User: Which surface of the target does this antibody Fv cover? The target is the Inhibitor I9 domain of Arabidopsis thaliana subtilisin-like protease SBT3.1.

Target: VYIFYLGERKHDDPNLVTQSHLEILKSVLGSEEATNKSMVYSYHHGFSGFAAKLKPAEAEKLKKHPEVIILLENRK

Starting Fv: VH: QVQLVQSGAEVKKPGASVKVSCKAFGYTFDFLEFHWVRQAPGQGLEWVGWIVEFTGKTRYAQKFQGRVTMTRDTSISTAYMELSRLRSDDTAVYYCARTSEYNPDALGSWGQGTMVTVSS VL: DIQMTQSPSSVSASVGDRVTIACQASQYIYNYLNWYQQRPGKAPQLLIYAASTLQSGVPSRFSGSGSGTDFTLTINSLQPEDFATYYCQQSYSSSWTFGGGTKLEIK

A model of the two together, with the target as the first chain:
């Protein structure tokens, strides 16, 4: 499981924040079905980020996405 | 699994400040918030605010804006809440609580509470 | 801030009864509504999140329903250990708020 930090949230509505996470993940995985199976958690209160089940190559693609600030893995 | 252990009870005079600590155990993900919730004797729960452990970003309830400061020390997984210019109606149990990476929208872990008594 | 209004403020009931507690939000909060139980002298504990999902370890006699602005906690077949105060809480906005609480007294 890979965790991505996207910075501060850009919407007050948490549903819109989560939708933006799904769109970013879909841009790498290519389908809604693959995206839904990959998404584990969406974080939308104190920060914007998400946890996803990914192959290493997919995680490398996401690291380069313009919205992704940093790849976090298991921290602390 | 997450355990939150708070500092001990405090007795303060009006006009003083209090700083309560909350040390967390049993988690590895430090991008989640510590929340502070207080409860005056015989009263309900009142949300005070949150601080994100990793970034230090805070959000305070409007009622406490200007009197509360939340900080943290990431090296020891500890959050702090400081309340200044204390008055008798600040007498309460102050709880810290955390969301989880499984459920970031609810307070699944709670500390034991810290009684703060403000009296002359 | 989103105001959360609970009713009733207290209720007395017997073991085996069914009790319903209401919570209203001052604006639309979708399903970002949690329920907590607080036994006397103890910290609160999460019972239900996302309006209707039971927290792990919570007995099935507890259930939550509702969305938008009107929410209900139901306790079927009350047990002696259900004597507590119950709070709803919204997590839709960045400033979280609790309801005023409902004290459940078991006769």
């Amino acid at each position: 499981v890979y965790i991505f930090y996207l910075g501060e949230r850009k919407h007050d509505d948490p549903n819109l924040v989560t939708q933006s996470h799904l769109e970013i993940l879909k841009s790498v995985l290519g389908s809604e079905e693959a995206t839904n199976k990959s998404m584990v958690y969406s974080y939308h209160h104190g920060f914007s980020g998400f946890a996803a089940k990914l192959k290493p190559a997919e995680a490398e693609k996401l690291k380069k996405h313009p919205e992704v600030i940093i790849l976090l893995e298991n921290r602390k | 699994q997450v355990q939150l252990v708070q500092s001990g009870a405090e007795v303060k005079k009006p006009g003083a400040s209090v700083k309560v600590s909350c040390k967390a155990f049993g988690y590895t993900f430090d991008f989640l918030e510590f929340h502070w919730v207080r409860q005056a004797p015989g009263q309900g729960l009142e949300w005070v605010g949150w601080i994100v452990e990793f970034t230090g970003k805070t959000r305070y309830a409007q009622k406490f804006q200007g009197r509360v400061t939340m900080t943290r020390d990431t090296s020891i997984s500890t959050a702090y809440m400081e309340l200044s210019r204390l008055r008798s109606d600040d007498t309460a149990v102050y709880y810290c609580a955390r969301t989880s990476e499984y459920n970031p929208d609810a307070l699944g872990s709670w500390g034991q509470g810290t009684m703060v008594t403000v009296s002359s | 801030d989103i105001q959360m209004t609970q009713s009733p403020s207290s209720v007395s009931a017997s073991v085996g009864d069914r009790v319903t507690i209401a919570c209203q939000a001052s604006q639309y909060i979708y399903n970002y509504l949690n329920w907590y139980q607080q036994r006397p002298g103890k910290a609160p504990q999460l019972l239900i999140y996302a309006a209707s999902t039971l927290q792990s370890g919570v007995p099935s006699r507890f259930s939550g329903s509702g969305s938008g602005t009107d929410f209900t906690l139901t306790i079927n077949s009350l047990q002696p250990e259900d004597f507590a105060t119950y709070y709803c809480q919204q997590s839709y906005s960045s400033s979280w708020t609790f309801g005023g609480g409902t004290k459940l007294e078991i006769k």

Expert: It covers a strand and loop running from target Y41 to F47, flanked by a hydrophobic patch at I3, Y5 and L72 and a more polar stretch at D13, P14 and N15. The heavy chain (HC) takes the patch and most of the center, while the light chain (LC) meets the polar stretch and H45. Binder residues carry HC or LC, and numbering is sequential along each chain. Every structure and outcome here is computed, not measured, with each effect drawn from a comparison of predicted interfaces.

User: What does HC P104Q do?

Expert: This mutant is expected to be a stronger binder, and it becomes the baseline. The proline in CDR-H3 rests only on target Y43. Glutamine lies against Y41, Y43 and H45, hydrogen bonds to the backbone of H44 and H45, and bonds to Y41 through its own backbone. A longer, polar side chain probably suits the loop's available backbone groups.

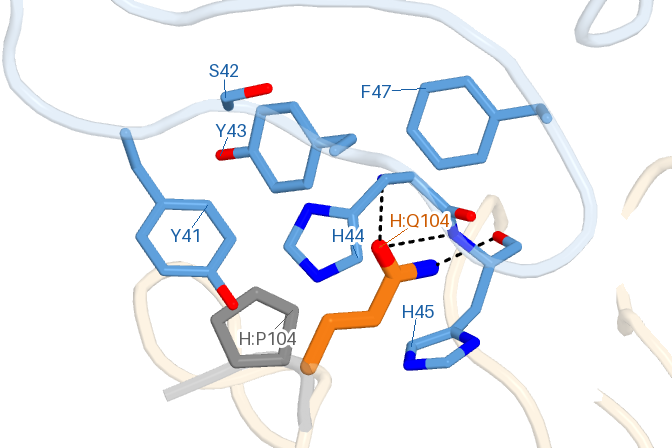
HC P104Q beside target Y41 to H45 and F47, with the old side chain gray, the new one orange and target residues blue. Dashes in these pictures mark polar contacts in a single prediction; a bond that most other predictions lack is treated as absent in the text.

User: And its neighbor, HC N103F?

Expert: A much weaker binder is expected. Both side chains only graze target Y41, so local contacts don't explain the drop. Elsewhere the fit shifts, with HC F31 trading target Y5 for I3 and HC F29 leaving target F47.

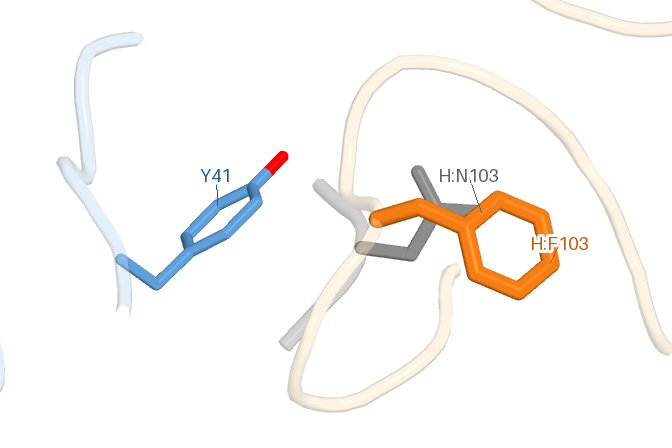
HC N103F near target Y41.

User: What about LC Y32D?

Expert: It is expected to be a far weaker binder. This CDR-L1 tyrosine covers target P14 and N15 and hydrogen bonds to N15. Aspartate offers little surface to set against a proline, but the mutant cannot be placed reliably, so its contacts are unknown.

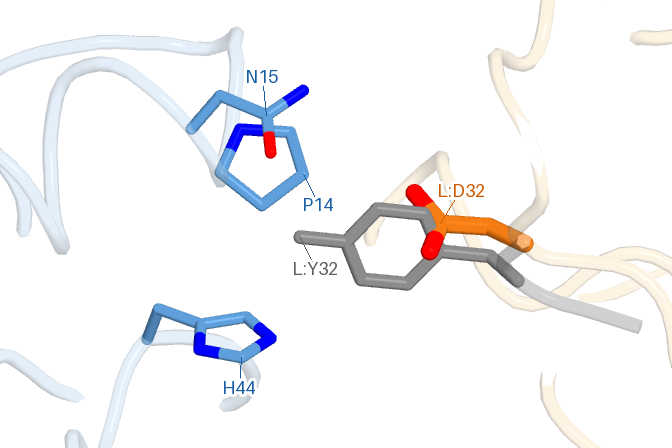
LC Y32D with target P14, N15 and H44.

User: How does LC Y32L compare with the baseline?

Expert: Again, expect a much weaker binder. Leucine still touches target P14 but loses N15, and HC D105 loses its hydrogen bond to target H45. Together, the two replacements suggest that this site needs both a broad surface and a polar tip.

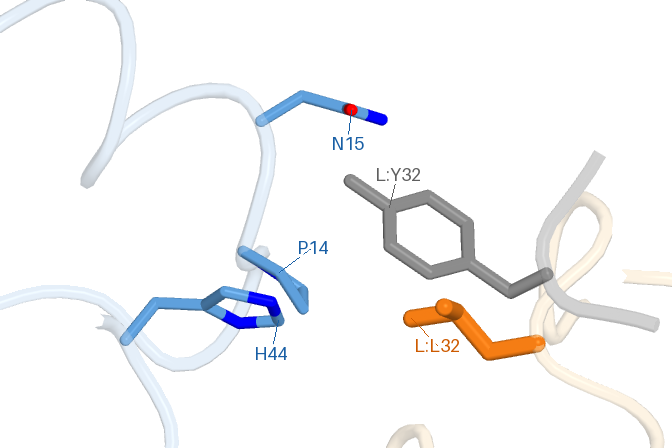
LC Y32L with target P14, N15 and H44.

User: What happens with HC F31W?

Expert: Binding is expected to be about as strong, and the baseline keeps phenylalanine. Either ring in CDR-H1 sits on target Y5, F47 and L72, so the extra bulk finds no new partner.

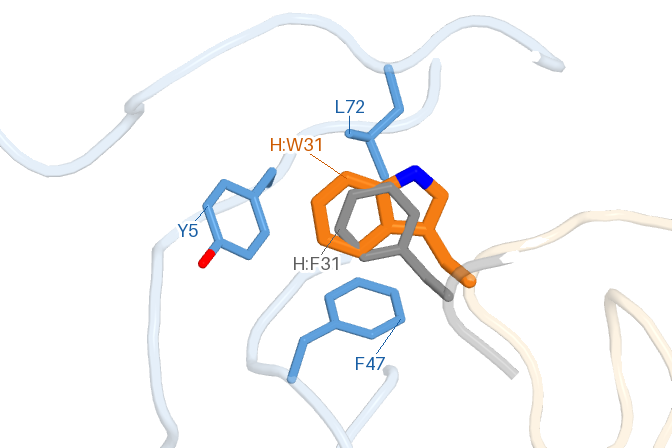
HC F31W among target Y5, F47 and L72.

User: And LC Y30D?

Expert: That mutant is expected to be a weaker binder. The CDR-L1 tyrosine only brushes target D13 and N15, whereas aspartate hydrogen bonds to N15. Placing a negative charge near D13 may offset that bond, and HC Q104 also loses its packing against target H45.

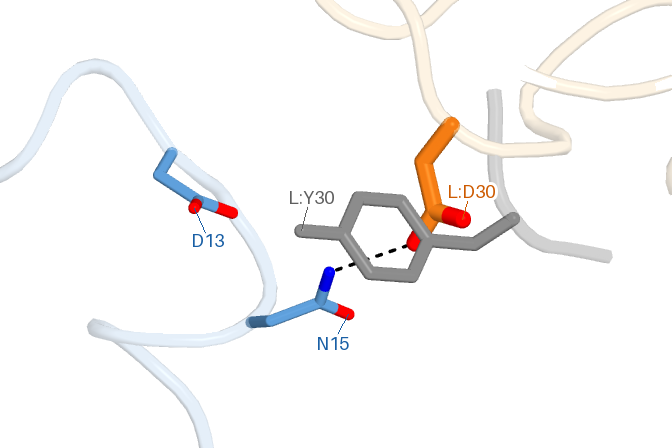
LC Y30D near target D13 and N15.

User: What if HC E101D comes with HC Q104P?

Expert: The pair is expected to give a weaker binder. In CDR-H3, the shorter aspartate keeps the backbone hydrogen bond to target Y43 and escapes the like charge of E73, but gives up a salt bridge to R75. Restoring proline removes glutamine's hydrogen bonds, a plausible cause given the earlier result there, although this mutant doesn't separate the two mutations.

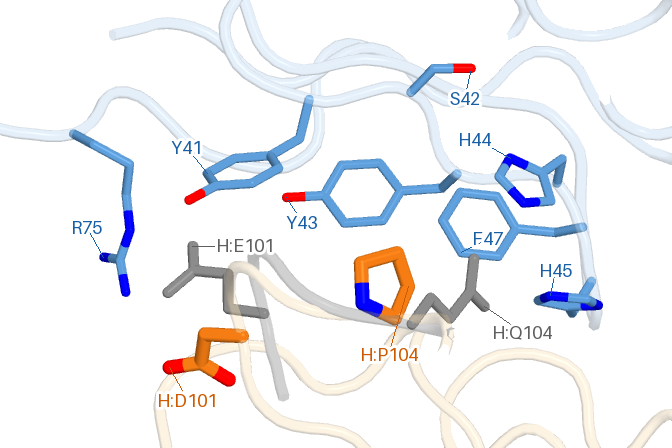
HC E101D and HC Q104P with target Y41 to H45, F47 and R75.

User: And HC V52N with HC E101D?

Expert: Here a stronger binder is expected, and both mutations join the baseline. In CDR-H2, valine's contact with target G46 gives way to asparagine's light touch on G46 and F47. Aspartate again holds target Y43 while leaving E73 and R75. HC F31 gains target I3 and Y43, and HC E33 bonds to the backbone of target G46, but those shifts also occur in the previous mutant. The contacts don't settle the cause, and neither mutation earns the credit alone.

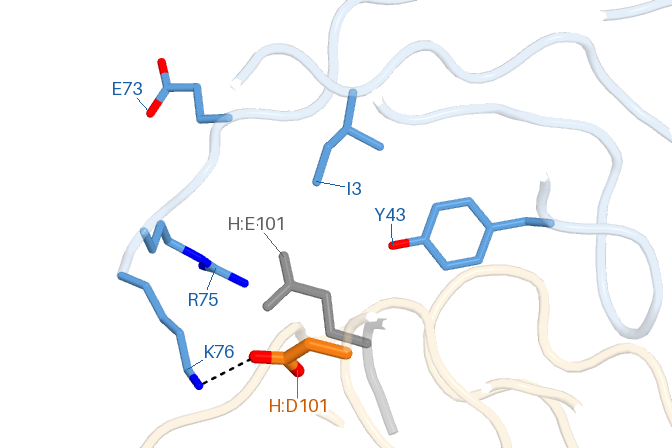
HC E101D with target I3, Y43, E73, R75 and K76.

User: What do HC Y27W and LC Y92M do together?

Expert: They are expected to make a much weaker binder. Tryptophan in CDR-H1 adds target R75 to the existing K76 contact, and methionine in CDR-L3 meets target P14 as tyrosine does. However, HC E33 loses its bond to target G46, and HC W50 leaves target H45. Neither mutation can be singled out.

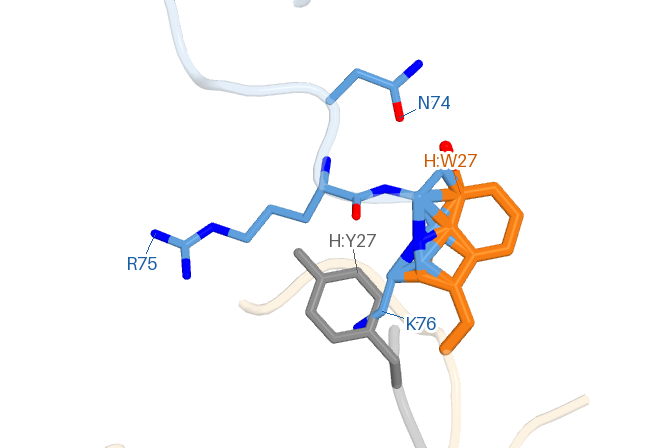
HC Y27W beside target N74, R75 and K76.

User: How does LC Y30R fare?

Expert: Expect a weaker binder than the baseline. Arginine lies against target N15 and hydrogen bonds to it, engaging it more than tyrosine does. Both charges now fare worse here, so repulsion from target D13 cannot be the whole explanation.

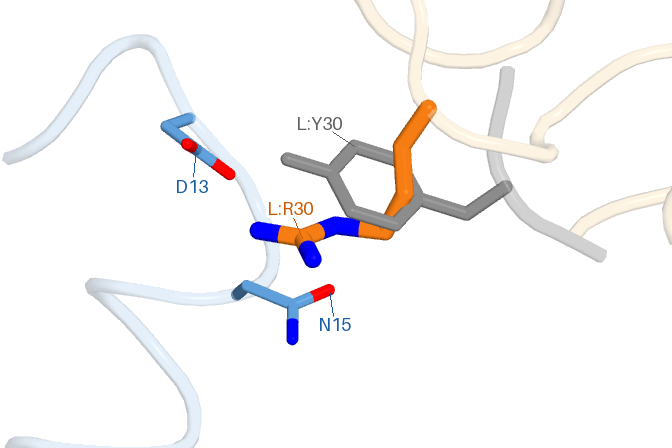
LC Y30R near target D13 and N15.

User: And LC Y30L?

Expert: This one is expected to be a far weaker binder. Leucine skims target N15 and no longer reaches D13. Such faint contacts don't explain the drop, but all three replacements remove an aromatic ring, which may help shape CDR-L1.

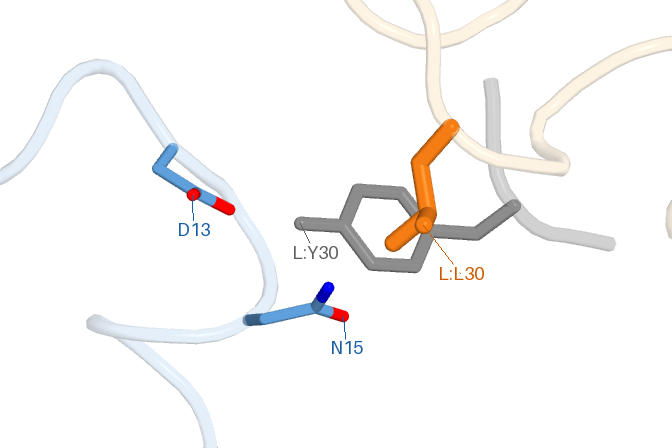
LC Y30L near target D13 and N15.

User: What about LC W96F?

Expert: The mutant is expected to be a stronger binder and becomes the baseline. Both rings in CDR-L3 lean on target H45. With phenylalanine, the backbone of LC S91 gains a hydrogen bond to that histidine, and HC T28 and HC F29 reach target R75. The smaller ring may let the histidine settle better. The contacts of HC E33 with target G46 and HC W50 with target H45 disappear here too, so they seem dispensable.

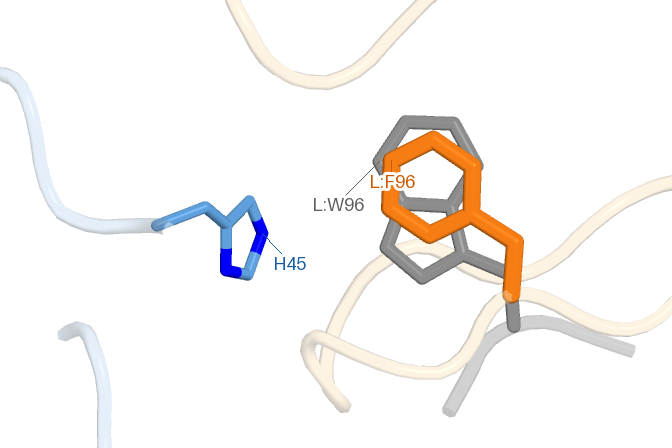
LC W96F beside target H45.

User: What follows from HC Y102V plus HC D105A?

Expert: A much weaker binder is the expectation. In CDR-H3, tyrosine spans target V40, Y41 and A51, while valine hardly reaches Y41. Aspartate hydrogen bonds to target Y41, H44 and H45, while alanine merely touches H45. Packing and polar bonds vanish together, so their shares of the loss are unknown.

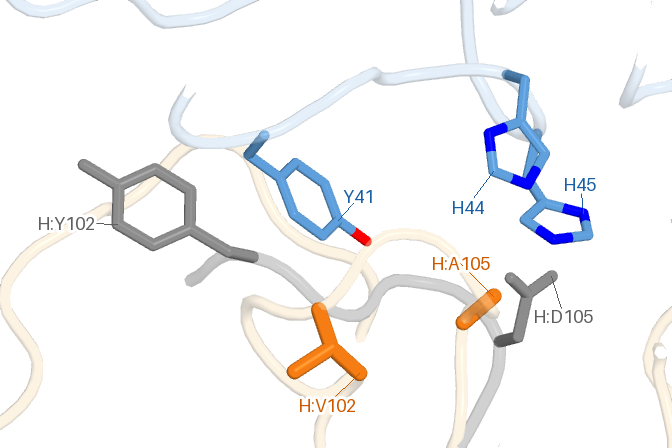
HC Y102V and HC D105A with target Y41, H44 and H45, the old binder laid onto the new pose.

User: And HC Q104P with LC Y32D?

Expert: That combination is expected to be a far weaker binder. It removes the glutamine that bonds to the target's H44 and H45 backbone and the tyrosine that covers P14 and N15. No trustworthy arrangement emerges, as with LC Y32D alone, so new contacts can't be described.

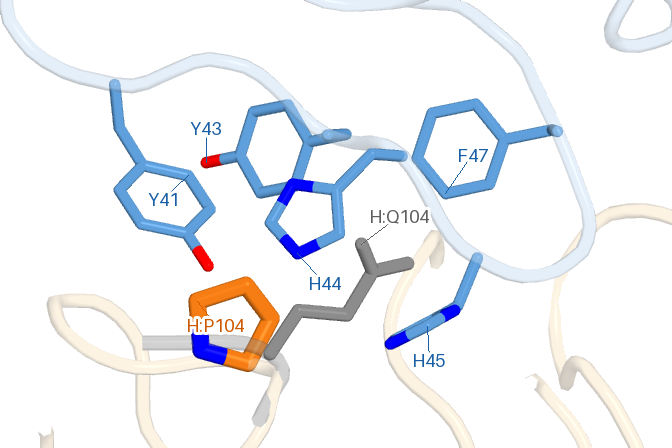
HC Q104P with target Y41, Y43, H44, H45 and F47, the mutant laid onto the earlier design's pose.

User: What does LC S94Y do?

Expert: It is expected to yield a weaker binder. Serine in CDR-L3 hydrogen bonds to target R9 and H45. Tyrosine lies against both and keeps the R9 bond but loses the one to H45, probably because its hydroxyl sits too far out.

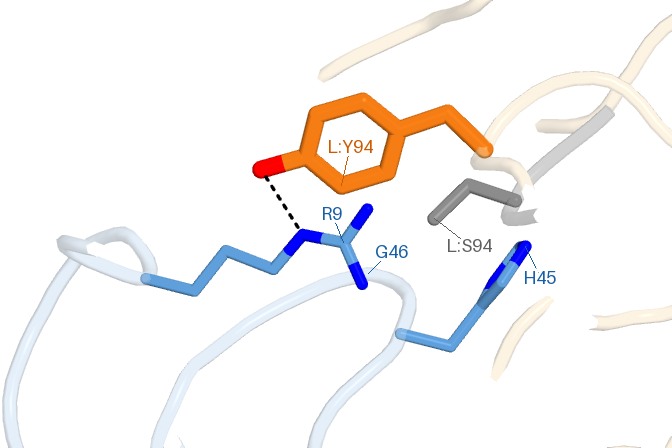
LC S94Y with target R9, H45 and G46.

User: Which design comes out best overall?

Expert: The one carrying HC V52N, HC E101D, HC P104Q and LC W96F, which is expected to be a much stronger binder than the starting Fv.

Its sequence: VH: QVQLVQSGAEVKKPGASVKVSCKAFGYTFDFLEFHWVRQAPGQGLEWVGWINEFTGKTRYAQKFQGRVTMTRDTSISTAYMELSRLRSDDTAVYYCARTSDYNQDALGSWGQGTMVTVSS VL: DIQMTQSPSSVSASVGDRVTIACQASQYIYNYLNWYQQRPGKAPQLLIYAASTLQSGVPSRFSGSGSGTDFTLTINSLQPEDFATYYCQQSYSSSFTFGGGTKLEIK

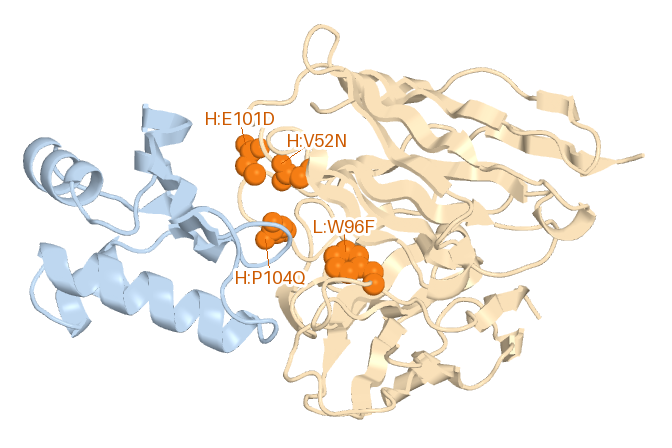
The whole final complex, with the target pale blue, the binder pale orange and side chains that differ from the start as orange spheres.

User: So what does this target want from a binder?

Expert: The predictions favor a CDR-H3 that combines packing with hydrogen bonds along target Y41 to H45: glutamine at HC 104 and, judged as a pair, tyrosine at HC 102 and aspartate at HC 105. HC N52 and HC D101 are likewise supported only together. Around target H45, they prefer phenylalanine to tryptophan at LC 96 and a small hydroxyl side chain at LC 94. Target P14 and N15 are best matched by tyrosines at LC 32 and LC 30, and phenylalanine at HC 31 suffices for the hydrophobic patch.

They disfavor charged or aliphatic replacements for those CDR-L1 tyrosines, bulky rings at HC 103 or LC 94, proline at HC 104, and HC Y27W combined with LC Y92M.